# Variants of a minibinder against a receiver domain protein

The target was the cyclic-phosphate processing Receiver domain-containing protein.

Target sequence: MKKLIVWLDDLRDPSNYGLPDAVWLKNSSEFMDFINDKGKLYRRVSEWHMDNDLGEVFEGYDCLSMLEEKFVFGKPPVVDNVKIFVHTSNPSAARKFMLAADSFKKFGIEIKQNIY

Starting binder sequence: SKEIERKLKEFDELFARKDKAFLEALRQKMIAAGITDKAEIERRLKKGANAFKKSRAAHRQEYREQLEEQQREQQQQ

All structures and binding effects here were predicted from modelled interfaces, not measured.

Variant 1. Swapping F to W at position 11 and K to L at position 29, both in the binder's first helix, was predicted to disfavor binding. One swap enlarged an aromatic ring and the other removed a positive charge. Neither this variant nor the starting design could be placed reliably on the target, so no contacts explained the loss. The starting design remained the current lead.

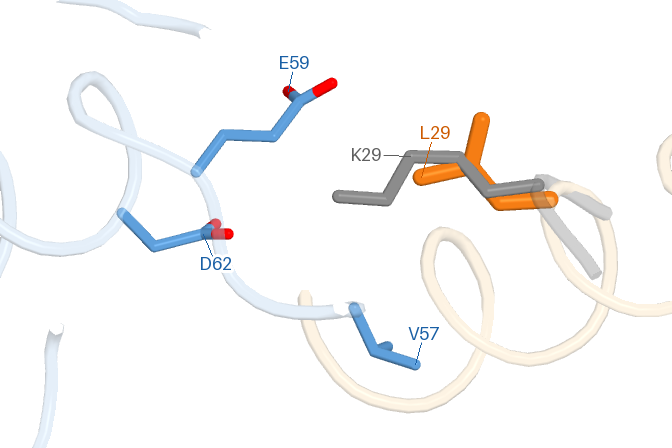
K to L at binder position 29 with target V57, E59 and D62; close-ups show the old side chain in gray, the new one in orange and target residues in blue. The close-ups each come from a single predicted structure, whose polar contacts are dashed; the description keeps to bonds found in a majority of the models.

Variant 2. With K to S at position 29 and R to K at position 56, the design became a weaker predicted binder. The first helix lost a charge, while the second kept one on a different side chain. The docking remained too uncertain to interpret.

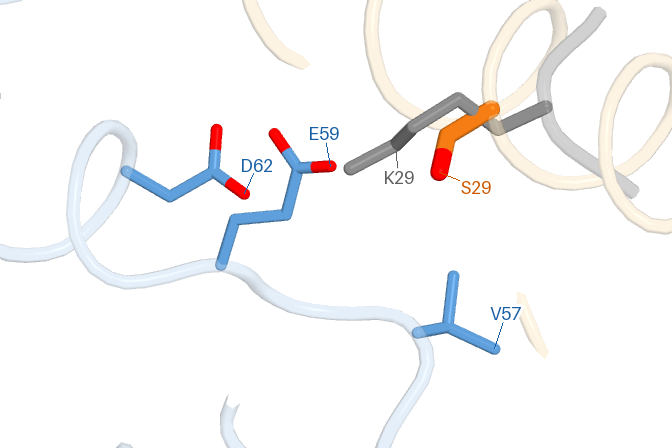
K to S at binder position 29, with target V57, E59 and D62.

Variant 3. The pairing of A to I at position 51 with R to Y at position 56 was computed to be detrimental. Both swaps added hydrophobic surface to the second helix, but no defined binding mode emerged.

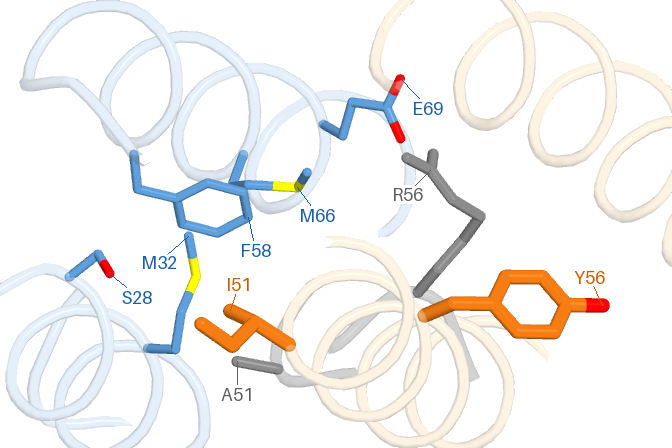
A to I at binder position 51 and R to Y at position 56, with target S28, M32, F58, M66 and E69.

Variant 4. With Q to E at position 66, predicted binding resembled that of the current lead. Exchanging an amide for an acid of the same length on the second helix left the placement unresolved, and the swap was not kept.

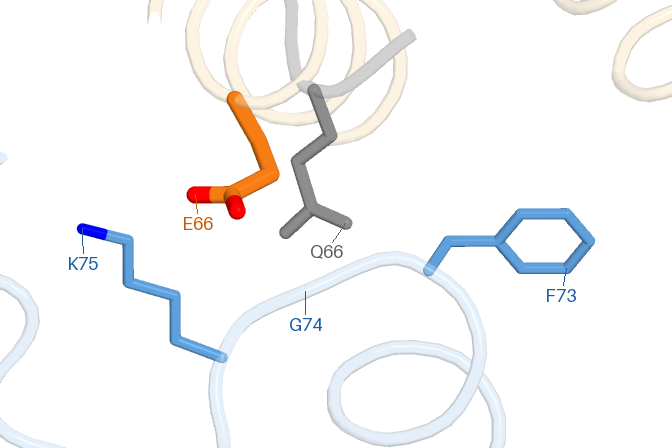
Q to E at binder position 66, with target F73, G74 and K75.

Variant 5. Swapping F to W at position 22 and E to N at position 62 disfavored binding in the prediction. The first helix gained a larger ring and the second lost a carboxylate. Without a trustworthy complex, the reason was unclear.

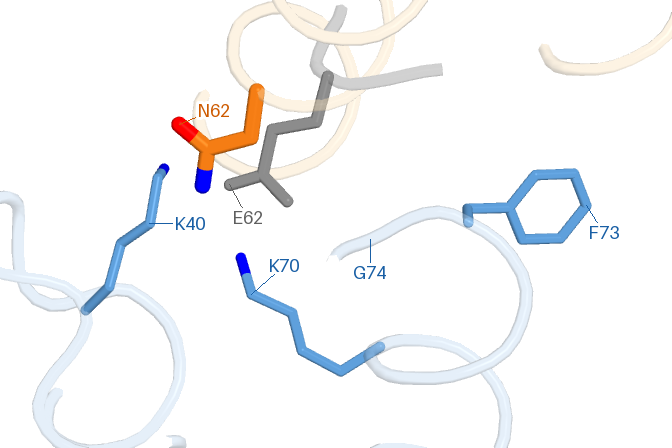
E to N at binder position 62, with target K40, K70, F73 and G74.

Variant 6. Once R to K at position 56 was introduced alone, the design was expected to bind more weakly. The charge was unchanged, which suggested that arginine's reach or its guanidinium group mattered, although there were no dependable contacts to confirm this.

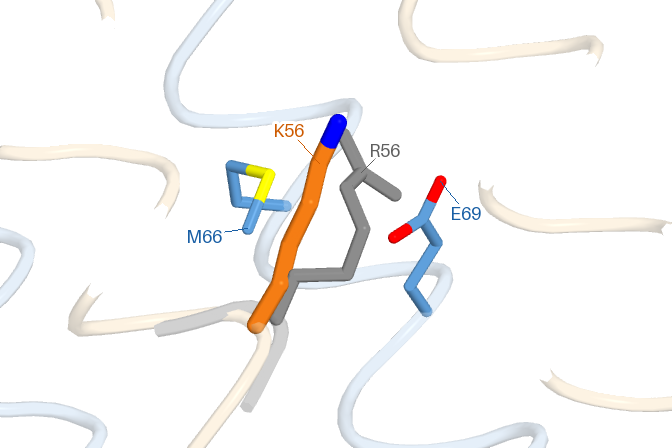
R to K at binder position 56, with target M66 and E69.

Variant 7. For F to Y at position 15 with Y to W at position 63, the computed verdict was detrimental. Each helix kept an aromatic residue, in a larger form. The binder still had no settled position, so the loss went unexplained.

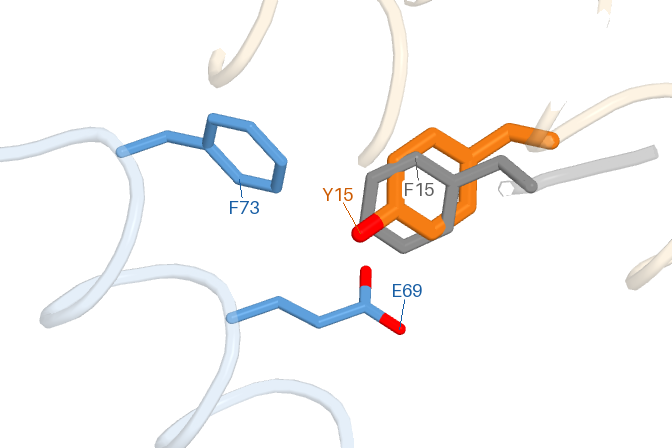
F to Y at binder position 15, with target E69 and F73.

Variant 8. With S to E at position 55, predicted binding trailed that of the current lead. A small hydroxyl side chain on the second helix became a longer, charged one, again with no clear interface to inspect.

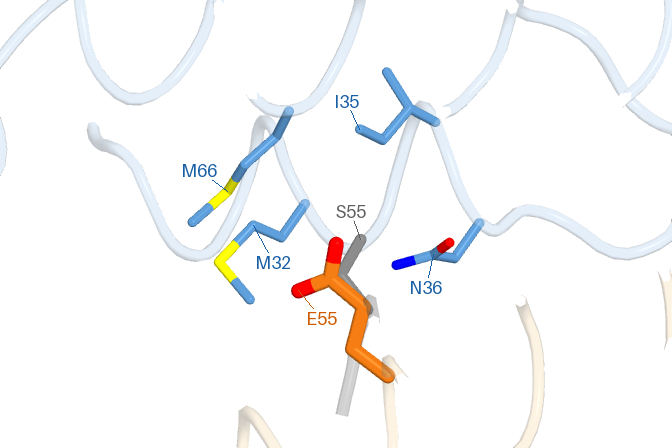
S to E at binder position 55, with target M32, I35, N36 and M66.

Variant 9. Swapping Q to N at position 66 was predicted to favor binding strongly. The binder now had a well-defined pose, in which N66 on its second helix hydrogen-bonded to the backbone of target F73 and G74 and rested against target K75. Asparagine carries the same amide as glutamine on a chain one methylene shorter. Since glutamate had made little difference, the shorter reach probably suited this spot, where a target helix runs into a loop. This variant became the current lead.

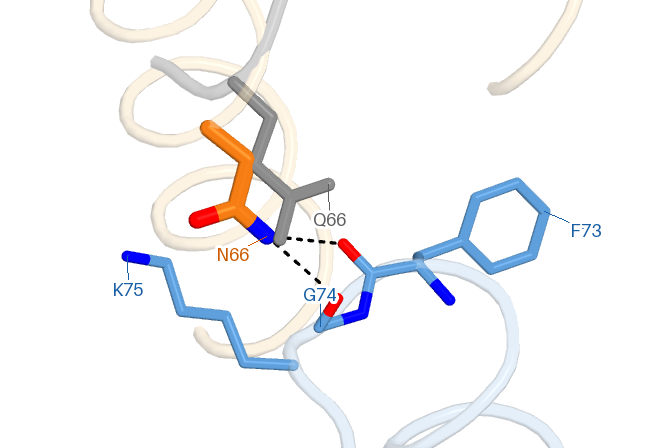
Q to N at binder position 66, with target F73, G74 and K75.

Variant 10. With K to H at position 29 and Y to T at position 63, the design became a far weaker predicted binder. In the current lead, binder K29 formed a salt bridge with target E59, and binder Y63 lay against target F73. The variant lost its defined pose. Histidine is mostly uncharged and threonine has no ring, so either swap could have been responsible.

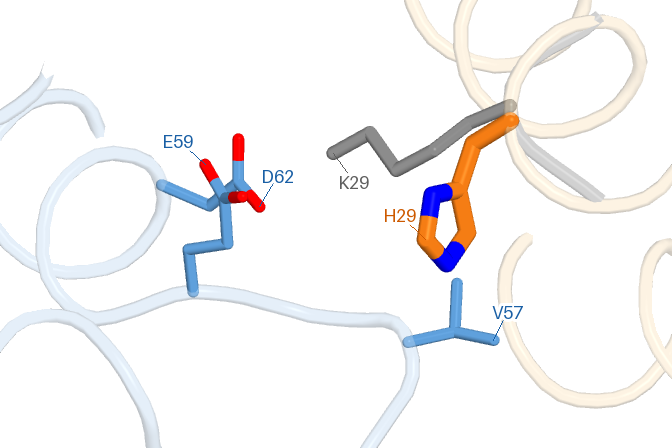
K to H at binder position 29, laid onto the earlier design's pose, with target V57, E59 and D62.

Variant 11. The combination of F to M at position 15 and H to E at position 59 was computed to be beneficial. Binder M15 kept the phenylalanine's packing against target E69 and F73. Binder H59 had hydrogen-bonded to target N36 and E69 and packed against M66, E69 and K70, whereas the new glutamate put a like charge near target E69. Elsewhere, binder K18 gained a salt bridge to target E69, while binder F52 and S55 lost their packing with target M32, and binder R56 its packing with target E69. Apart from the new bridge, the contacts did little to explain the gain. Both swaps entered the current lead.

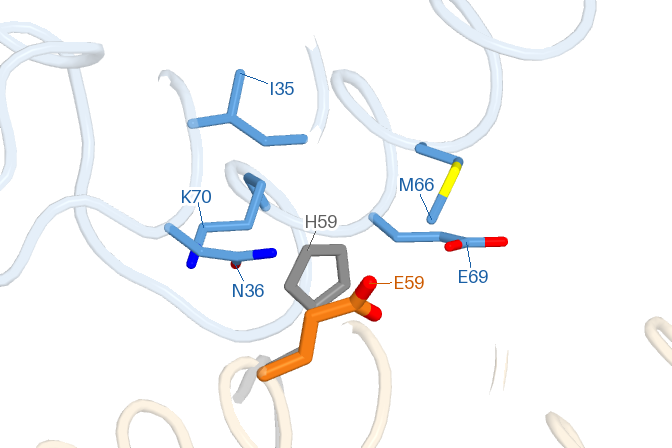
H to E at binder position 59, with target I35, N36, M66, E69 and K70.

Variant 12. With A to F at position 58 and E to G at position 62, predicted binding fell far behind that of the current lead. Binder residue 58 met target N36 either way. Binder E62, however, had nestled among target K40, Y42 and G74, with a hydrogen bond to Y42 and a salt bridge to K70. Glycine kept none of this and also tends to destabilize helices, making it the likelier cause, though it was not tested alone.

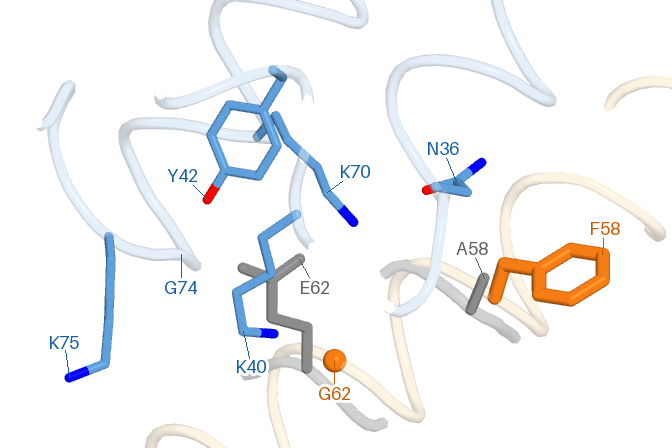
E to G at binder position 62 and A to F at position 58, with target N36, K40, Y42, K70, G74 and K75.

Variant 13. Swapping A to Y at position 51 and K to Q at position 54 was predicted to disfavor binding. Binder A51 had only grazed target M32, while the tyrosine spread across target S28, S29, M32 and F58. The glutamine gave up the salt bridge from binder K54 to target D33. Either the added packing failed to repay that loss, or the ring was itself a poor fit.

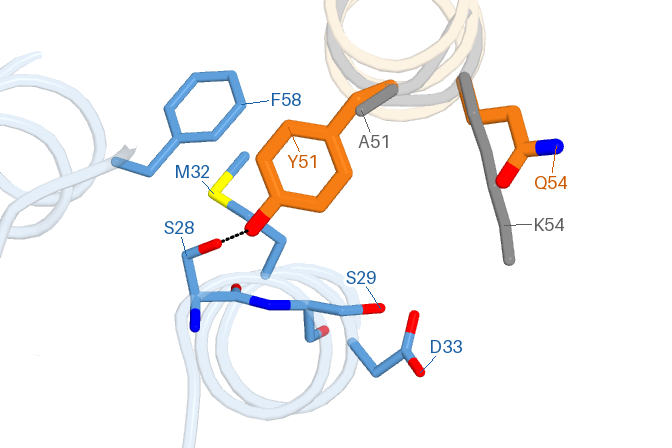
A to Y at binder position 51 and K to Q at position 54, with target S28, S29, M32, D33 and F58.

Variant 14. Once L to F at position 14 and E to I at position 59 were introduced, predicted binding was neither appreciably tighter nor weaker. On the first helix, binder F14 leaned on target F73, which the leucine had only brushed. The isoleucine removed the like charge near target E69 and met target K70, and binder S55 regained target M32. These apparent improvements brought no clear benefit, so the current lead stayed.

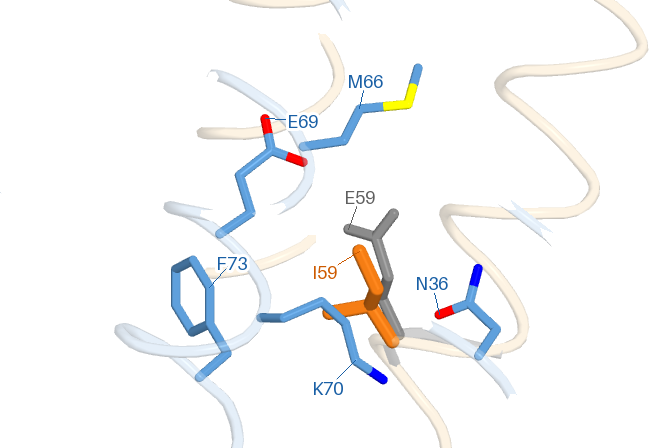
E to I at binder position 59, with target N36, M66, E69, K70 and F73.

Variant 15. Taken alone, E to M at position 62 was computed to be detrimental. Methionine packed against target N36 and K70 but could not reproduce the hydrogen bond to target Y42 or the salt bridge to K70. This lysine-flanked site seemed to prefer a carboxylate, consistent with the losses in the variants carrying asparagine or glycine here.

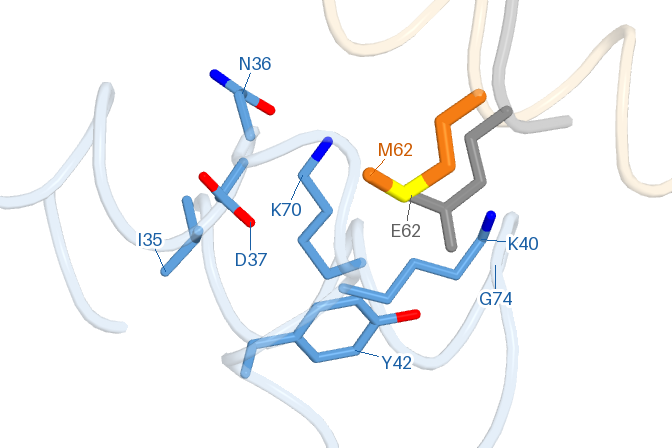
E to M at binder position 62, with target N36, K40, Y42, K70 and their neighbors.

Variant 16. With Y to A at position 63, predicted binding trailed the current lead by a wide margin. Removing the ring that lay against target F73 was enough to lose the defined pose, suggesting that it served as an anchor. Threonine and tryptophan here had also appeared in losing variants, though each with a second swap.

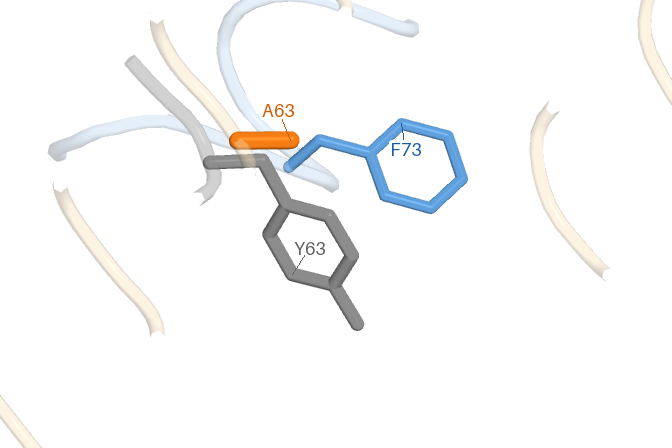
Y to A at binder position 63, with target F73.

Variant 17. Swapping S to V at position 55 and A to Q at position 58 disfavored binding in the model. Valine traded the serine's hydrogen bond to target N36 for packing against target M32 and M66, while glutamine touched N36 as alanine had. The lost hydrogen bond may have mattered, but the two swaps could not be separated.

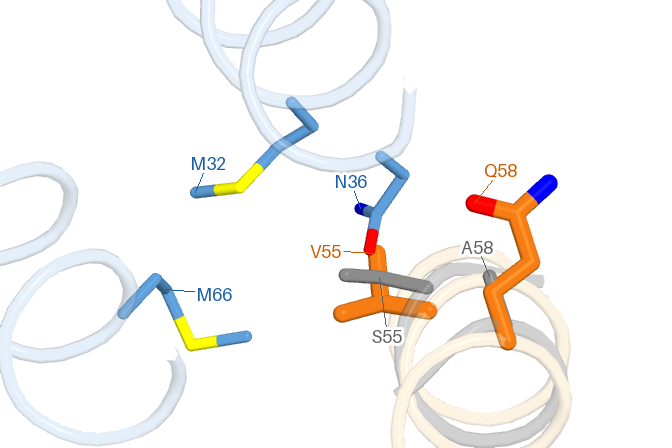
S to V at binder position 55 and A to Q at position 58, with target M32, N36 and M66.

Variant 18. With E to Y at position 65 and E to D at position 69, late in the second helix, the design became a weaker predicted binder. Binder E65 had made glancing contact with target K40, and the tyrosine found no lasting partner. Binder D69 preserved the salt bridge to target K75, and binder R56 picked up packing with target M66. Less negative charge near the target's lysines, or aspartate's poorer fit in a helix, might have accounted for the loss.

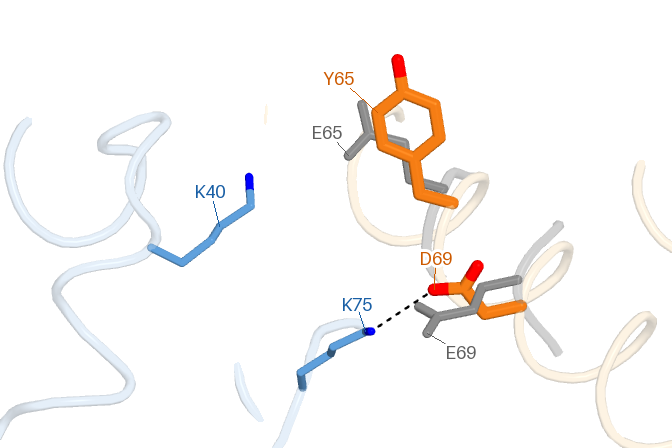
E to D at binder position 69 and E to Y at position 65, with target K40 and K75.

Variant 19. For F to M at position 22 with F to L at position 52, the computed verdict was highly beneficial. Both residues kept their partners: M22 on the binder's first helix met target F58 and D62, and L52 on the second met target F58 and M66. In addition, binder L23 now reached target F58, while binder K29 hydrogen-bonded to the backbone of target V57 and packed against target E59. The slimmer side chains may have let the helices settle more closely around this target loop, although neither swap was isolated. Both were kept.

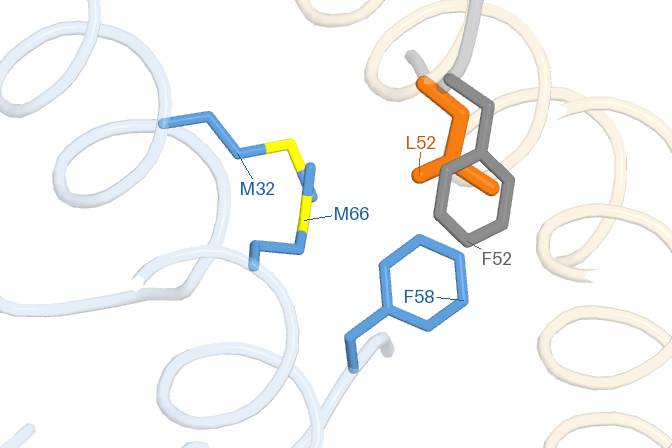
F to L at binder position 52, with target M32, F58 and M66.

Variant 19 was the best design overall, with a confidently modelled interface and far better predicted binding than the start. It carried F to M at positions 15 and 22, F to L at position 52, H to E at position 59 and Q to N at position 66.

Final binder sequence: SKEIERKLKEFDELMARKDKAMLEALRQKMIAAGITDKAEIERRLKKGANALKKSRAAERQEYRENLEEQQREQQQQ

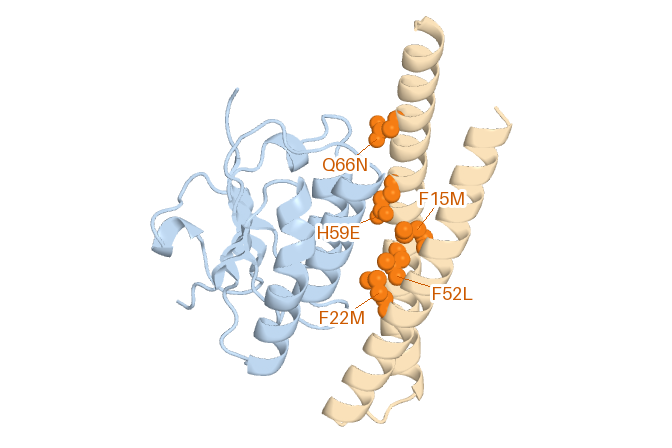
The final complex, with the target in pale blue, the binder in pale orange and the side chains that differ from the start as orange spheres.

Taken together, the predictions favored a binder that covered two hydrophobic patches on the target. Target F73 was met by binder F11, L14, M15 and Y63, with the tyrosine the best-supported anchor. The patch around target V57, F58 and M66 took binder M22, L23, L26 and L52, and methionine with leucine at positions 22 and 52 was preferred to a pair of phenylalanines.

Around these patches, the predictions favored well-placed polar groups, above all a short amide at binder position 66 for the backbone of target F73 and G74, and a glutamate at position 62 for target Y42 and K70. With less direct support, they favored keeping binder K29 opposite target E59, K54 opposite target D33, S55 beside target N36, and K18 and R56 opposite target E69. Binder R43, R44 and K47 also formed salt bridges with target E56 but were never varied, and binder E69 paired with target K75. Position 59 appeared more tolerant. The changes to avoid were trimming binder Y63, removing the carboxylate of E62, and giving up salt bridges or hydrogen bonds for extra hydrophobic bulk.